# Substitutions in a nanobody against a probable chorismate pyruvate-lyase

Target, a probable chorismate pyruvate-lyase from Colwelliaceae: MFELKQQFPIGLDVNWVSADNAPTLQRLNDWLLDPSSLTARLKQHCSDFKVQVLGQKIEGCQAHEANDKILLGEQVLVREVVLFCDDIPHVFARSLLPLRSLTGKQQALAHLGEQSLGQVLFNDPALRREVVEVAEIEPSLRVCELAAMLNLKVNHNLWGRRSLFFIEDKPLMVAEVFLPGARAYIQQEL

Starting nanobody: EVQLVESGGGLVQPGGSLRLSCAASDYTPGIVQFGWYRQAPGKGREFVAAIRRELLAVYADSVKGRFTISRDNSKNTVYLQMNSLRAEDTAVYYCAALYRGIPYTLYWGQGTQVTVSS

Computed backbone of the complex, before any changes:
Amino acid sequence: MFELKQQFPIGLDVNWVSADNAPTLQRLNDWLLDPSSLTARLKQHCSDFKVQVLGQKIEGCQAHEANDKILLGEQVLVREVVLFCDDIPHVFARSLLPLRSLTGKQQALAHLGEQSLGQVLFNDPALRREVVEVAEIEPSLRVCELAAMLNLKVNHNLWGRRSLFFIEDKPLMVAEVFLPGARAYIQQEL
Amino acid sequence: EVQLVESGGGLVQPGGSLRLSCAASDYTPGIVQFGWYRQAPGKGREFVAAIRRELLAVYADSVKGRFTISRDNSKNTVYLQMNSLRAEDTAVYYCAALYRGIPYTLYWGQGTQVTVSS
Repeated sequence: MFELKQQFPIGLDVNWVSADNAPTLQRLNDWLLDPSSLTARLKQHCSDFKVQVLGQKIEGCQAHEANDKILLGEQVLVREVVLFCDDIPHVFARSLLPLRSLTGKQQALAHLGEQSLGQVLFNDPALRREVVEVAEIEPSLRVCELAAMLNLKVNHNLWGRRSLFFIEDKPLMVAEVFLPGARAYIQQEL
Repeated sequence: EVQLVESGGGLVQPGGSLRLSCAASDYTPGIVQFGWYRQAPGKGREFVAAIRRELLAVYADSVKGRFTISRDNSKNTVYLQMNSLRAEDTAVYYCAALYRGIPYTLYWGQGTQVTVSS
């Protein structure tokens, strides 16, 4: 029996691609490419929503996570959480908050506790979402090991998305992996 | 495919200086950042410095004030000026280039040895 916090950081070393390369399955894409708050959508489908914080720490932006706006080696606050609906894990989220973005009112983002980052971001009227990328998650990745530790069966490749957000021109990166119990994977019966 | 070629490594005494160069083989507009990383024996690869096309640079705390990263976009080349070298700077230095594509691709050089010996 493992303490989930001892697993932090899980990381997410995947090949992000344009949203144009999203899978052809319409239900998965409806969740994967949804422009609205994922937290708000999850709450519509459950009675008891919880955020389990795995960890939060400052580190240099890893090379495979850099992009146009967040530099190689730039100091970022890394935050990883699992979103639960009715005690079922639905989403693993990994966020990169550059320290240069954590100024003024946005300093509070470093101190969220068990609040959902996504919910806090979508309540900000200055929020802008620029880039959405998607990735297929191979079973060998640590996020799949996390799913197994959460008593979920990983019977298929998982999918994730990564969004570049801005508040007052300050970049933030949020990646979300739909875990096996997520509604995005609901099979249709004939 | 981008190929990166480092040069300028060598043996130097403590307090000395070296200048590393890294030339990219091709296509400058797609490279959005250059970086320098280093790896000492028995340690993981660590970040040293990065610079984007618009010349904003970031440094690791351990090298700030001693190392300067620069780039010449007309030559597809990134440089690392290393001053006030110390024994702990001994490592293989790797050039990295972040290429904007689908997906973004990180290219690595083969590395150049820097040895600081007293």

The nanobody initially lay across the target's loop from Ala66 to Leu72, which offered both charged and hydrophobic side chains. It also reached the target's helical Ala63, strand residues Gly73 and Glu74, and Val17 and Ser18. Numbering is sequential along each chain, without an antibody scheme.

All structures and outcomes were computed, and none was tested experimentally. Each step modified the best design so far, and its substitutions were kept only if predicted binding improved.

## Step 1: Gln33→Asn + Ile102→Glu + Tyr104→Trp

Gln33 in CDR1 hydrogen-bonded to the target's backbone at Asn67 and Leu72. In CDR3, Ile102 rested on the target's Val17 and Ser18, while Tyr104 lay against Asn67 and hydrogen-bonded to Asp68. The variant was predicted to bind far worse. It had no reliable pose, and no single substitution could yet be blamed.

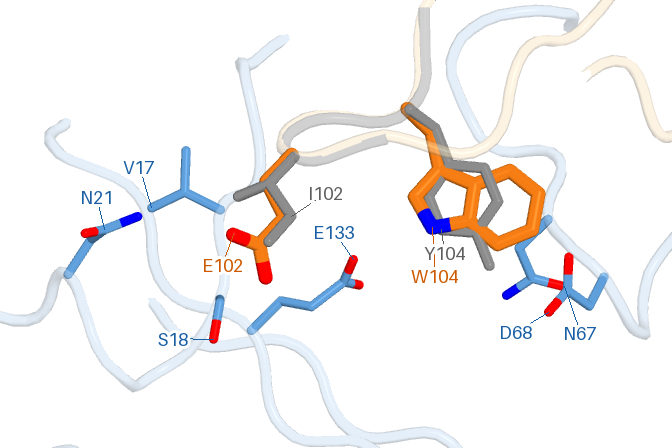
Tyr104→Trp and Ile102→Glu overlaid on the earlier pose near target Val17, Asn67 and Asp68, with old side chains gray, new ones orange and target residues blue. In every panel, a dashed line is a polar contact in that particular model; the text counts only contacts that most of the models share.

## Step 2: Gln33→Asn

Besides its backbone hydrogen bonds, Gln33 touched the target's Leu71 and Leu72. Shortening it was computed to be highly unfavorable, leaving the binding mode uncertain. Asparagine keeps the amide but probably could not reach the same backbone groups. This substitution alone could account for step 1.

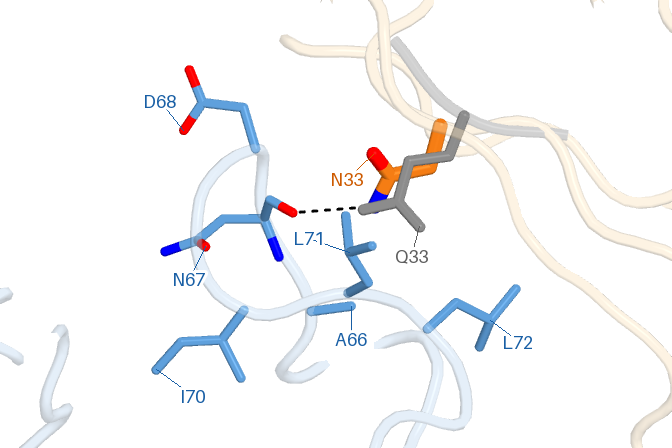
Gln33→Asn beside target Asn67, Leu71 and Leu72.

## Step 3: Leu98→Glu

Leu98 in CDR3 sat against the target's Ala66 and Asn67. With glutamate there, the modelled interaction became much weaker and no dependable complex emerged. Burying a carboxylate against this uncharged pair was probably costly.

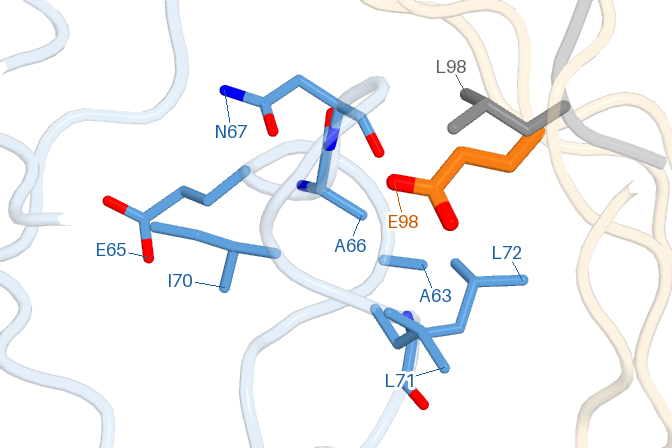
Leu98→Glu overlaid on the earlier pose near target Ala66 and Asn67.

## Step 4: Gln33→Leu + Phe34→Tyr + Pro103→Val

Gln33 bonded to the target's loop backbone, whereas Phe34 in CDR1 only grazed its Leu72, and Pro103 in CDR3 its Trp16. The combination was predicted to be strongly deleterious and could not be placed with confidence. Leucine cannot make glutamine's hydrogen bonds, although the other substitutions may also have contributed.

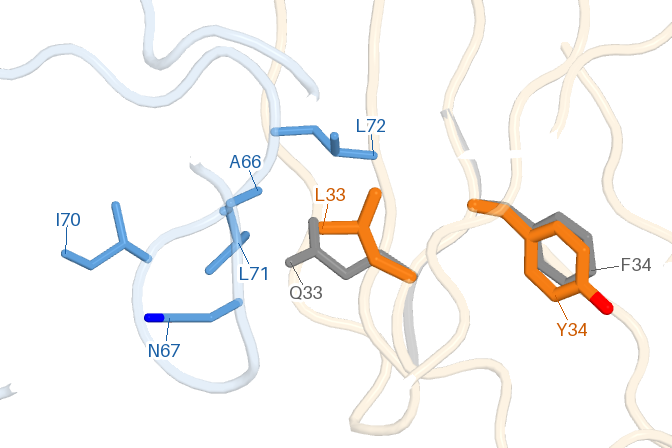
Gln33→Leu and Phe34→Tyr overlaid on the earlier pose near target Asn67 and Leu72.

## Step 5: Leu56→Phe

Leu56 in CDR2 met the target's Leu71. The phenylalanine variant was expected to be a much weaker binder, with no settled orientation. A rigid ring may have fitted poorly where two leucines had nested together.

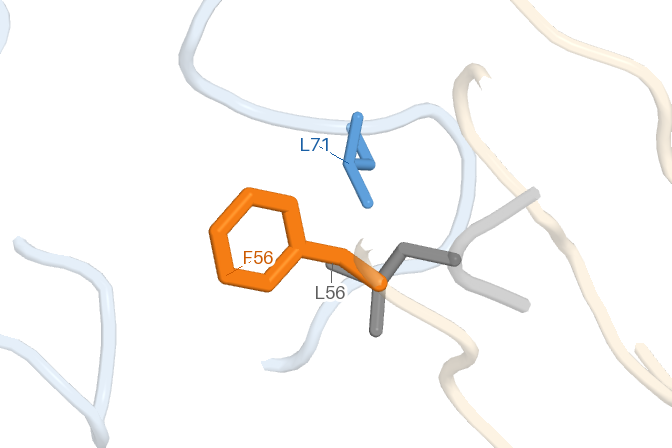
Leu56→Phe beside target Leu71.

## Step 6: Leu106→Ile

Leu106 in CDR3 leaned on the target's helical Ala63. Its isomer was predicted to bind far worse, in an uncertain position. Branching nearer the backbone may have disturbed CDR3, but so small a contact hardly explained the loss.

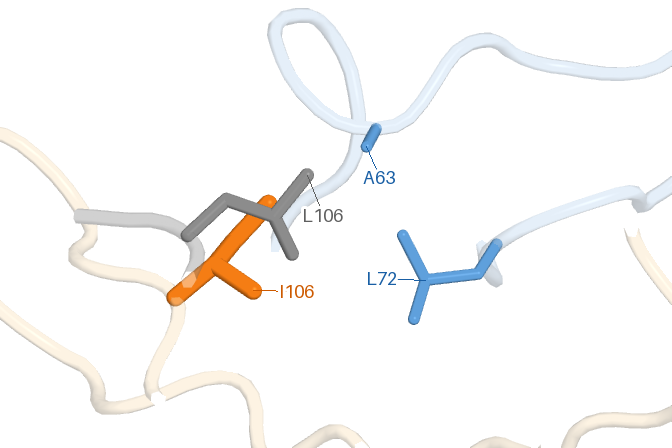
Leu106→Ile near target Ala63 and Leu72.

## Step 7: Arg100→Asn

The nanobody's Arg100, in CDR3, formed a salt bridge with the target's Asp68. Replacing it was computed to be very unfavorable, and the pose became unreliable. Asparagine presumably lacked both the charge and the reach for that pairing.

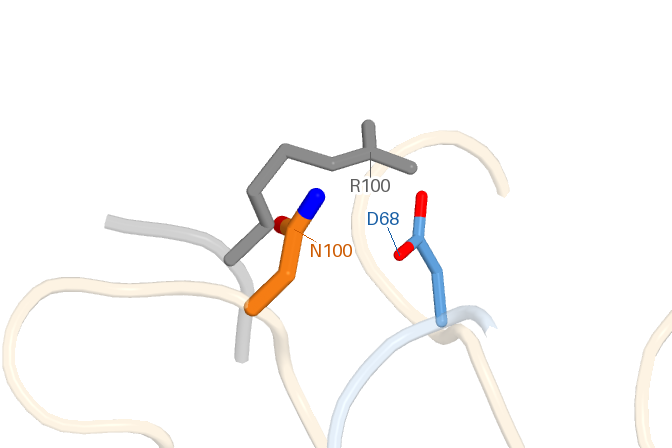
Nanobody Arg100→Asn beside target Asp68.

## Step 8: Phe34→Tyr

Phe34 made only marginal contact with the target's Leu72. Adding a hydroxyl greatly weakened the modelled interaction and left no credible pose. The contacts offered no explanation, though the nanobody's own packing may have suffered. The result of step 4 therefore could not be assigned to Gln33→Leu alone.

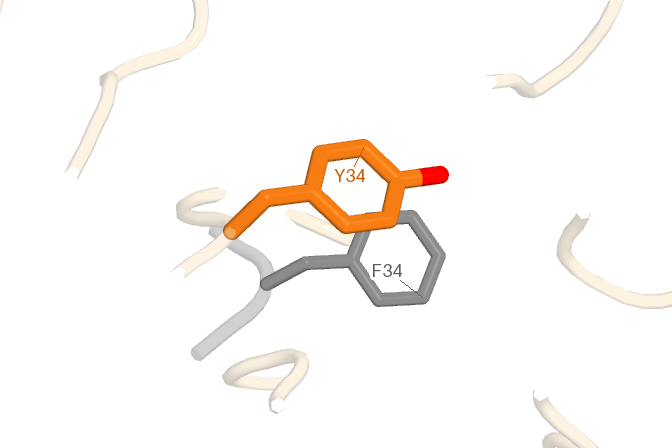
Phe34→Tyr, with no target residue near enough to be drawn.

## Step 9: Val58→Thr

Val58 in CDR2 lay against the target's Leu71 and Glu74. Threonine was predicted to be beneficial and was carried forward. It retained the Leu71 contact, though not that with Glu74. A similarly shaped but more polar side chain may have suited the border between hydrophobic and acidic surface.

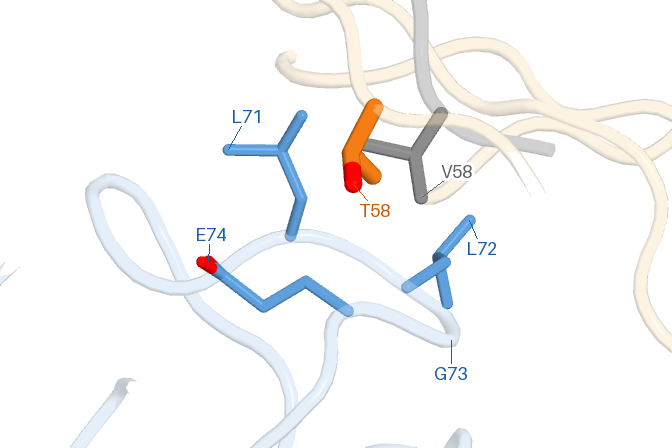
Val58→Thr near target Leu71 and Glu74.

## Step 10: Leu56→Gly + Ile102→Lys + Tyr104→Leu

Leu56 covered the target's Leu71, Ile102 touched Ser18, and Tyr104 engaged Asn67 and Asp68. Compared with the Thr58 design, this variant was expected to be a far weaker binder, and its placement was doubtful. Losing the Leu56 side chain or tyrosine's ring and hydroxyl could each have mattered, as could the added charge.

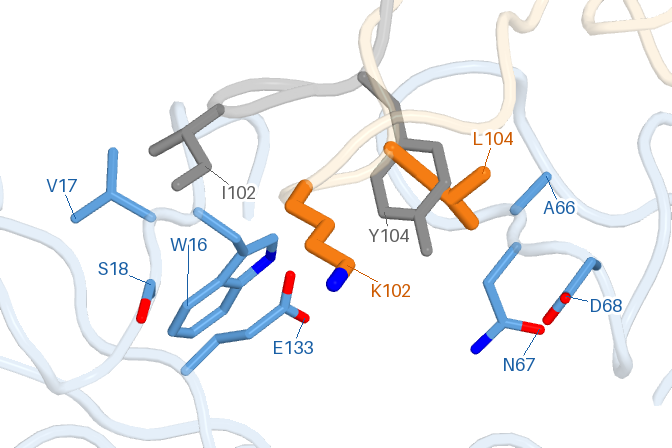
Tyr104→Leu and Ile102→Lys near target Ser18, Asn67 and Asp68.

## Step 11: Val32→Ser

Val32 in CDR1 only brushed the target's Asp68. Serine was computed to be strongly unfavorable, yielding no trustworthy complex. The contact did not explain this, but valine may have helped to position the neighboring Gln33.

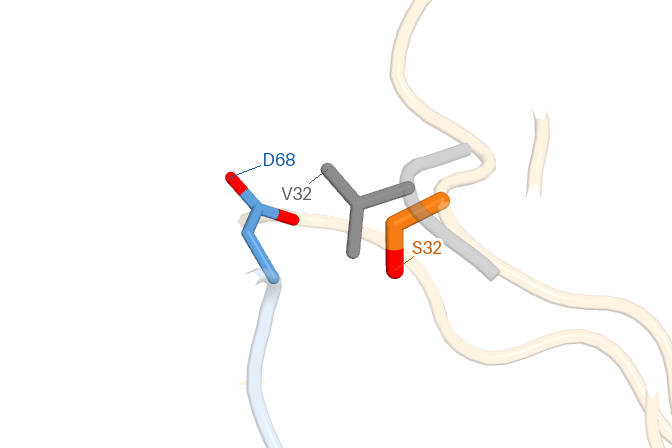
Val32→Ser beside target Asp68.

## Step 12: Thr58→Phe

Thr58 rested on the target's Leu71. With phenylalanine, the nanobody was predicted to bind much worse and had no well-defined pose. Since both valine and threonine had fitted, the ring was probably too large.

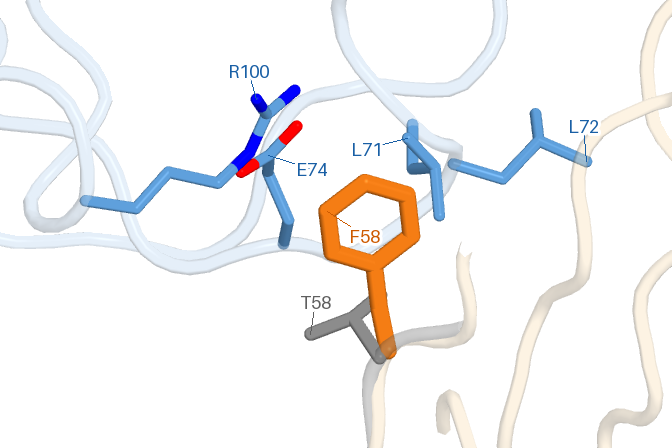
Thr58→Phe overlaid on the earlier pose near target Leu71 and Glu74.

## Step 13: Pro103→Arg

Pro103 scarcely reached the target's Trp16. With arginine, the modelled interaction became much stronger, and the substitution joined Thr58 in the best design so far. Arg103 lay against the target's Val17. Elsewhere, Leu56 gained contact with the target's Arg100, the nanobody's Arg100 packed against Asp68, and Ile102 left Ser18. Longer reach and release from proline's backbone constraint may both have let CDR3 settle.

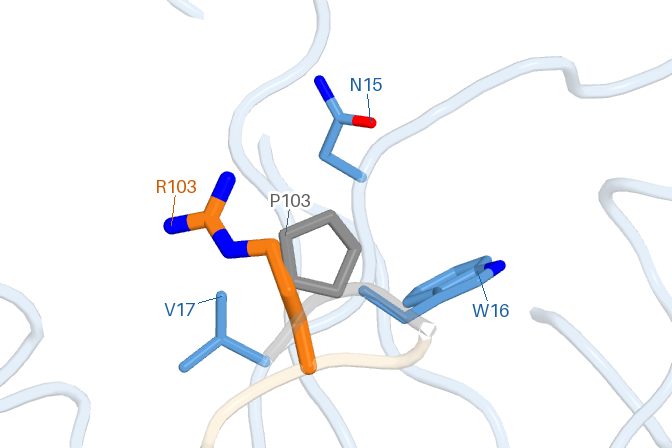
Pro103→Arg near target Asn15, Trp16 and Val17.

## Step 14: Leu56→Gly + Leu98→Ile + Arg103→Gly

Leu56 touched the target's Leu71 and Arg100, Leu98 its Ala66 and Asn67, and Arg103 its Val17. Together the substitutions were predicted to be severely deleterious, with no convincing pose. The glycines removed packing surface and may have loosened their loops, but their effects were inseparable from that of isoleucine.

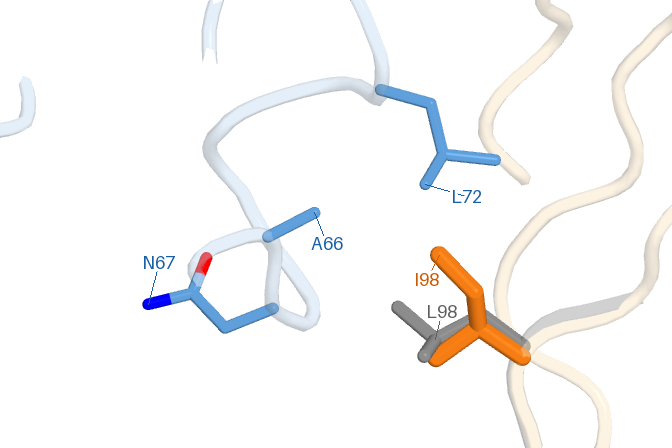
Leu98→Ile overlaid on the earlier pose near target Ala66, Asn67 and Leu72.

## Step 15: Arg52→Asn + Ile102→Glu + Tyr104→Trp

Arg52 in CDR2 now sat near the target's like-charged Lys69 and Arg100. Ile102 touched the target's Asn21, and Tyr104 still engaged Asn67 and Asp68. The variant was predicted to bind better, and all three substitutions were retained.

Asn52 hydrogen-bonded to the target's Asp68 backbone and lay against Leu71. Trp104 packed against the target's Trp16 and Asn67 and hydrogen-bonded to Glu133, while Glu102 only skimmed Val17. The nanobody's Glu54 gained a salt bridge with Lys69, and its Arg100 switched from Asp68 to Glu133. Relief of repulsion and the larger ring were both plausible causes, but neither was isolated. The two CDR3 substitutions, already seen in step 1, were evidently tolerated in this background, which retained Gln33.

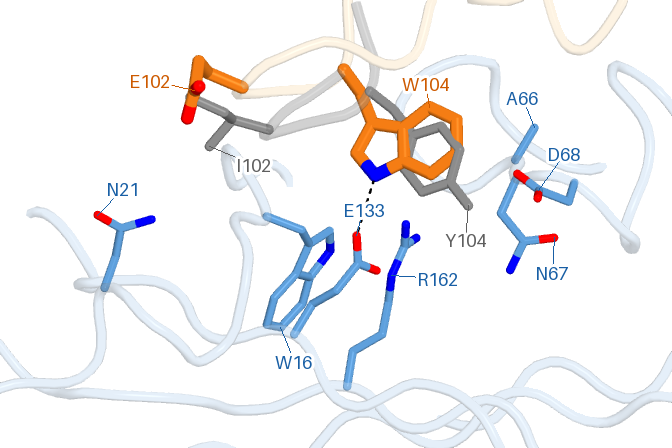
Tyr104→Trp and Ile102→Glu near target Trp16, Asn21, Asn67 and Glu133.

## Step 16: Gly35→Leu

Gly35 in CDR1 lay at the fringe of the target's Leu72. Leucine was computed to be highly unfavorable. Although it packed against Leu72, the nanobody's Gln33 and Ala50 lost their packing on that residue, and Leu98 lost contact with the target's Asn67. The added bulk probably wedged the surfaces apart.

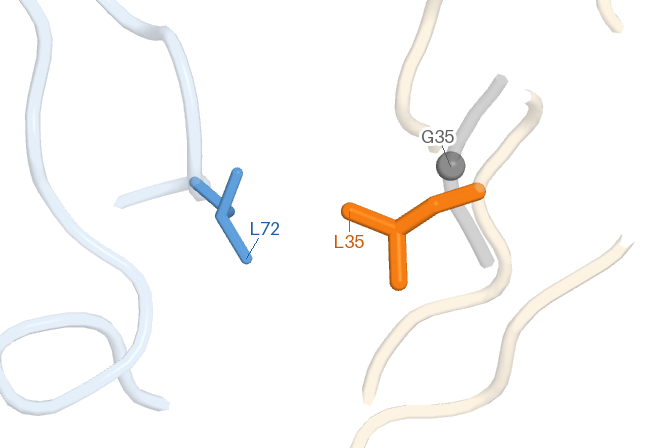
Gly35→Leu beside target Leu72.

## The final design and what the target favored

The best design overall came from step 15 and carried Arg52→Asn + Val58→Thr + Ile102→Glu + Pro103→Arg + Tyr104→Trp. It was predicted to bind far better than the starting nanobody, with a confidently modelled interface.

Final nanobody: EVQLVESGGGLVQPGGSLRLSCAASDYTPGIVQFGWYRQAPGKGREFVAAINRELLATYADSVKGRFTISRDNSKNTVYLQMNSLRAEDTAVYYCAALYRGERWTLYWGQGTQVTVSS

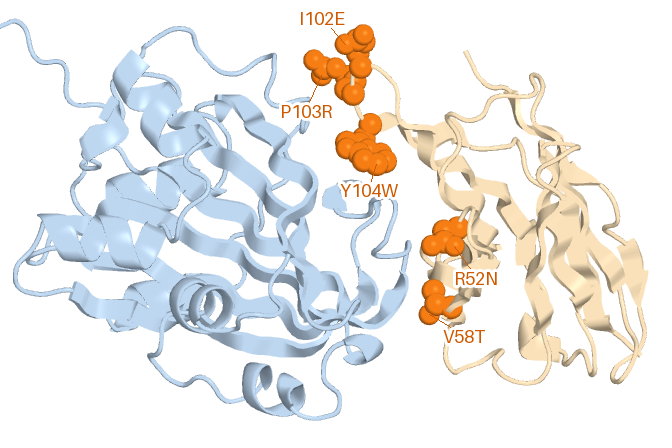
The final complex, with the target pale blue, the nanobody pale orange and the substituted side chains as orange spheres.

The predictions favored a close fit around the target's Ala66–Leu72 loop. The nanobody's Gln33 supplied an amide long enough to bond to the backbone at Asn67, Ile70 and Leu72. Its Phe47 and Ala50 covered Leu72, with Gly35 leaving room, while Leu56 and the small, polar Thr58 covered Leu71. Leu98 provided a nonpolar surface against Ala66 and Asn67.

Around this core, the models favored the nanobody's Arg100 facing an acidic partner, Glu54 facing the target's Lys69, and the long Arg103 in place of proline. A neutral amide at position 52 and a large hydrogen-bonding aromatic at 104 were supported only jointly, alongside Glu102.

The predictions argued against shortening Gln33, placing an acid at 98, removing the charge at 100, or introducing bulky residues at 35, 56 or 58. Even modest substitutions at Val32, Phe34 and Leu106 were disfavored, so sparse contact with this target did not mean that a position was free to vary.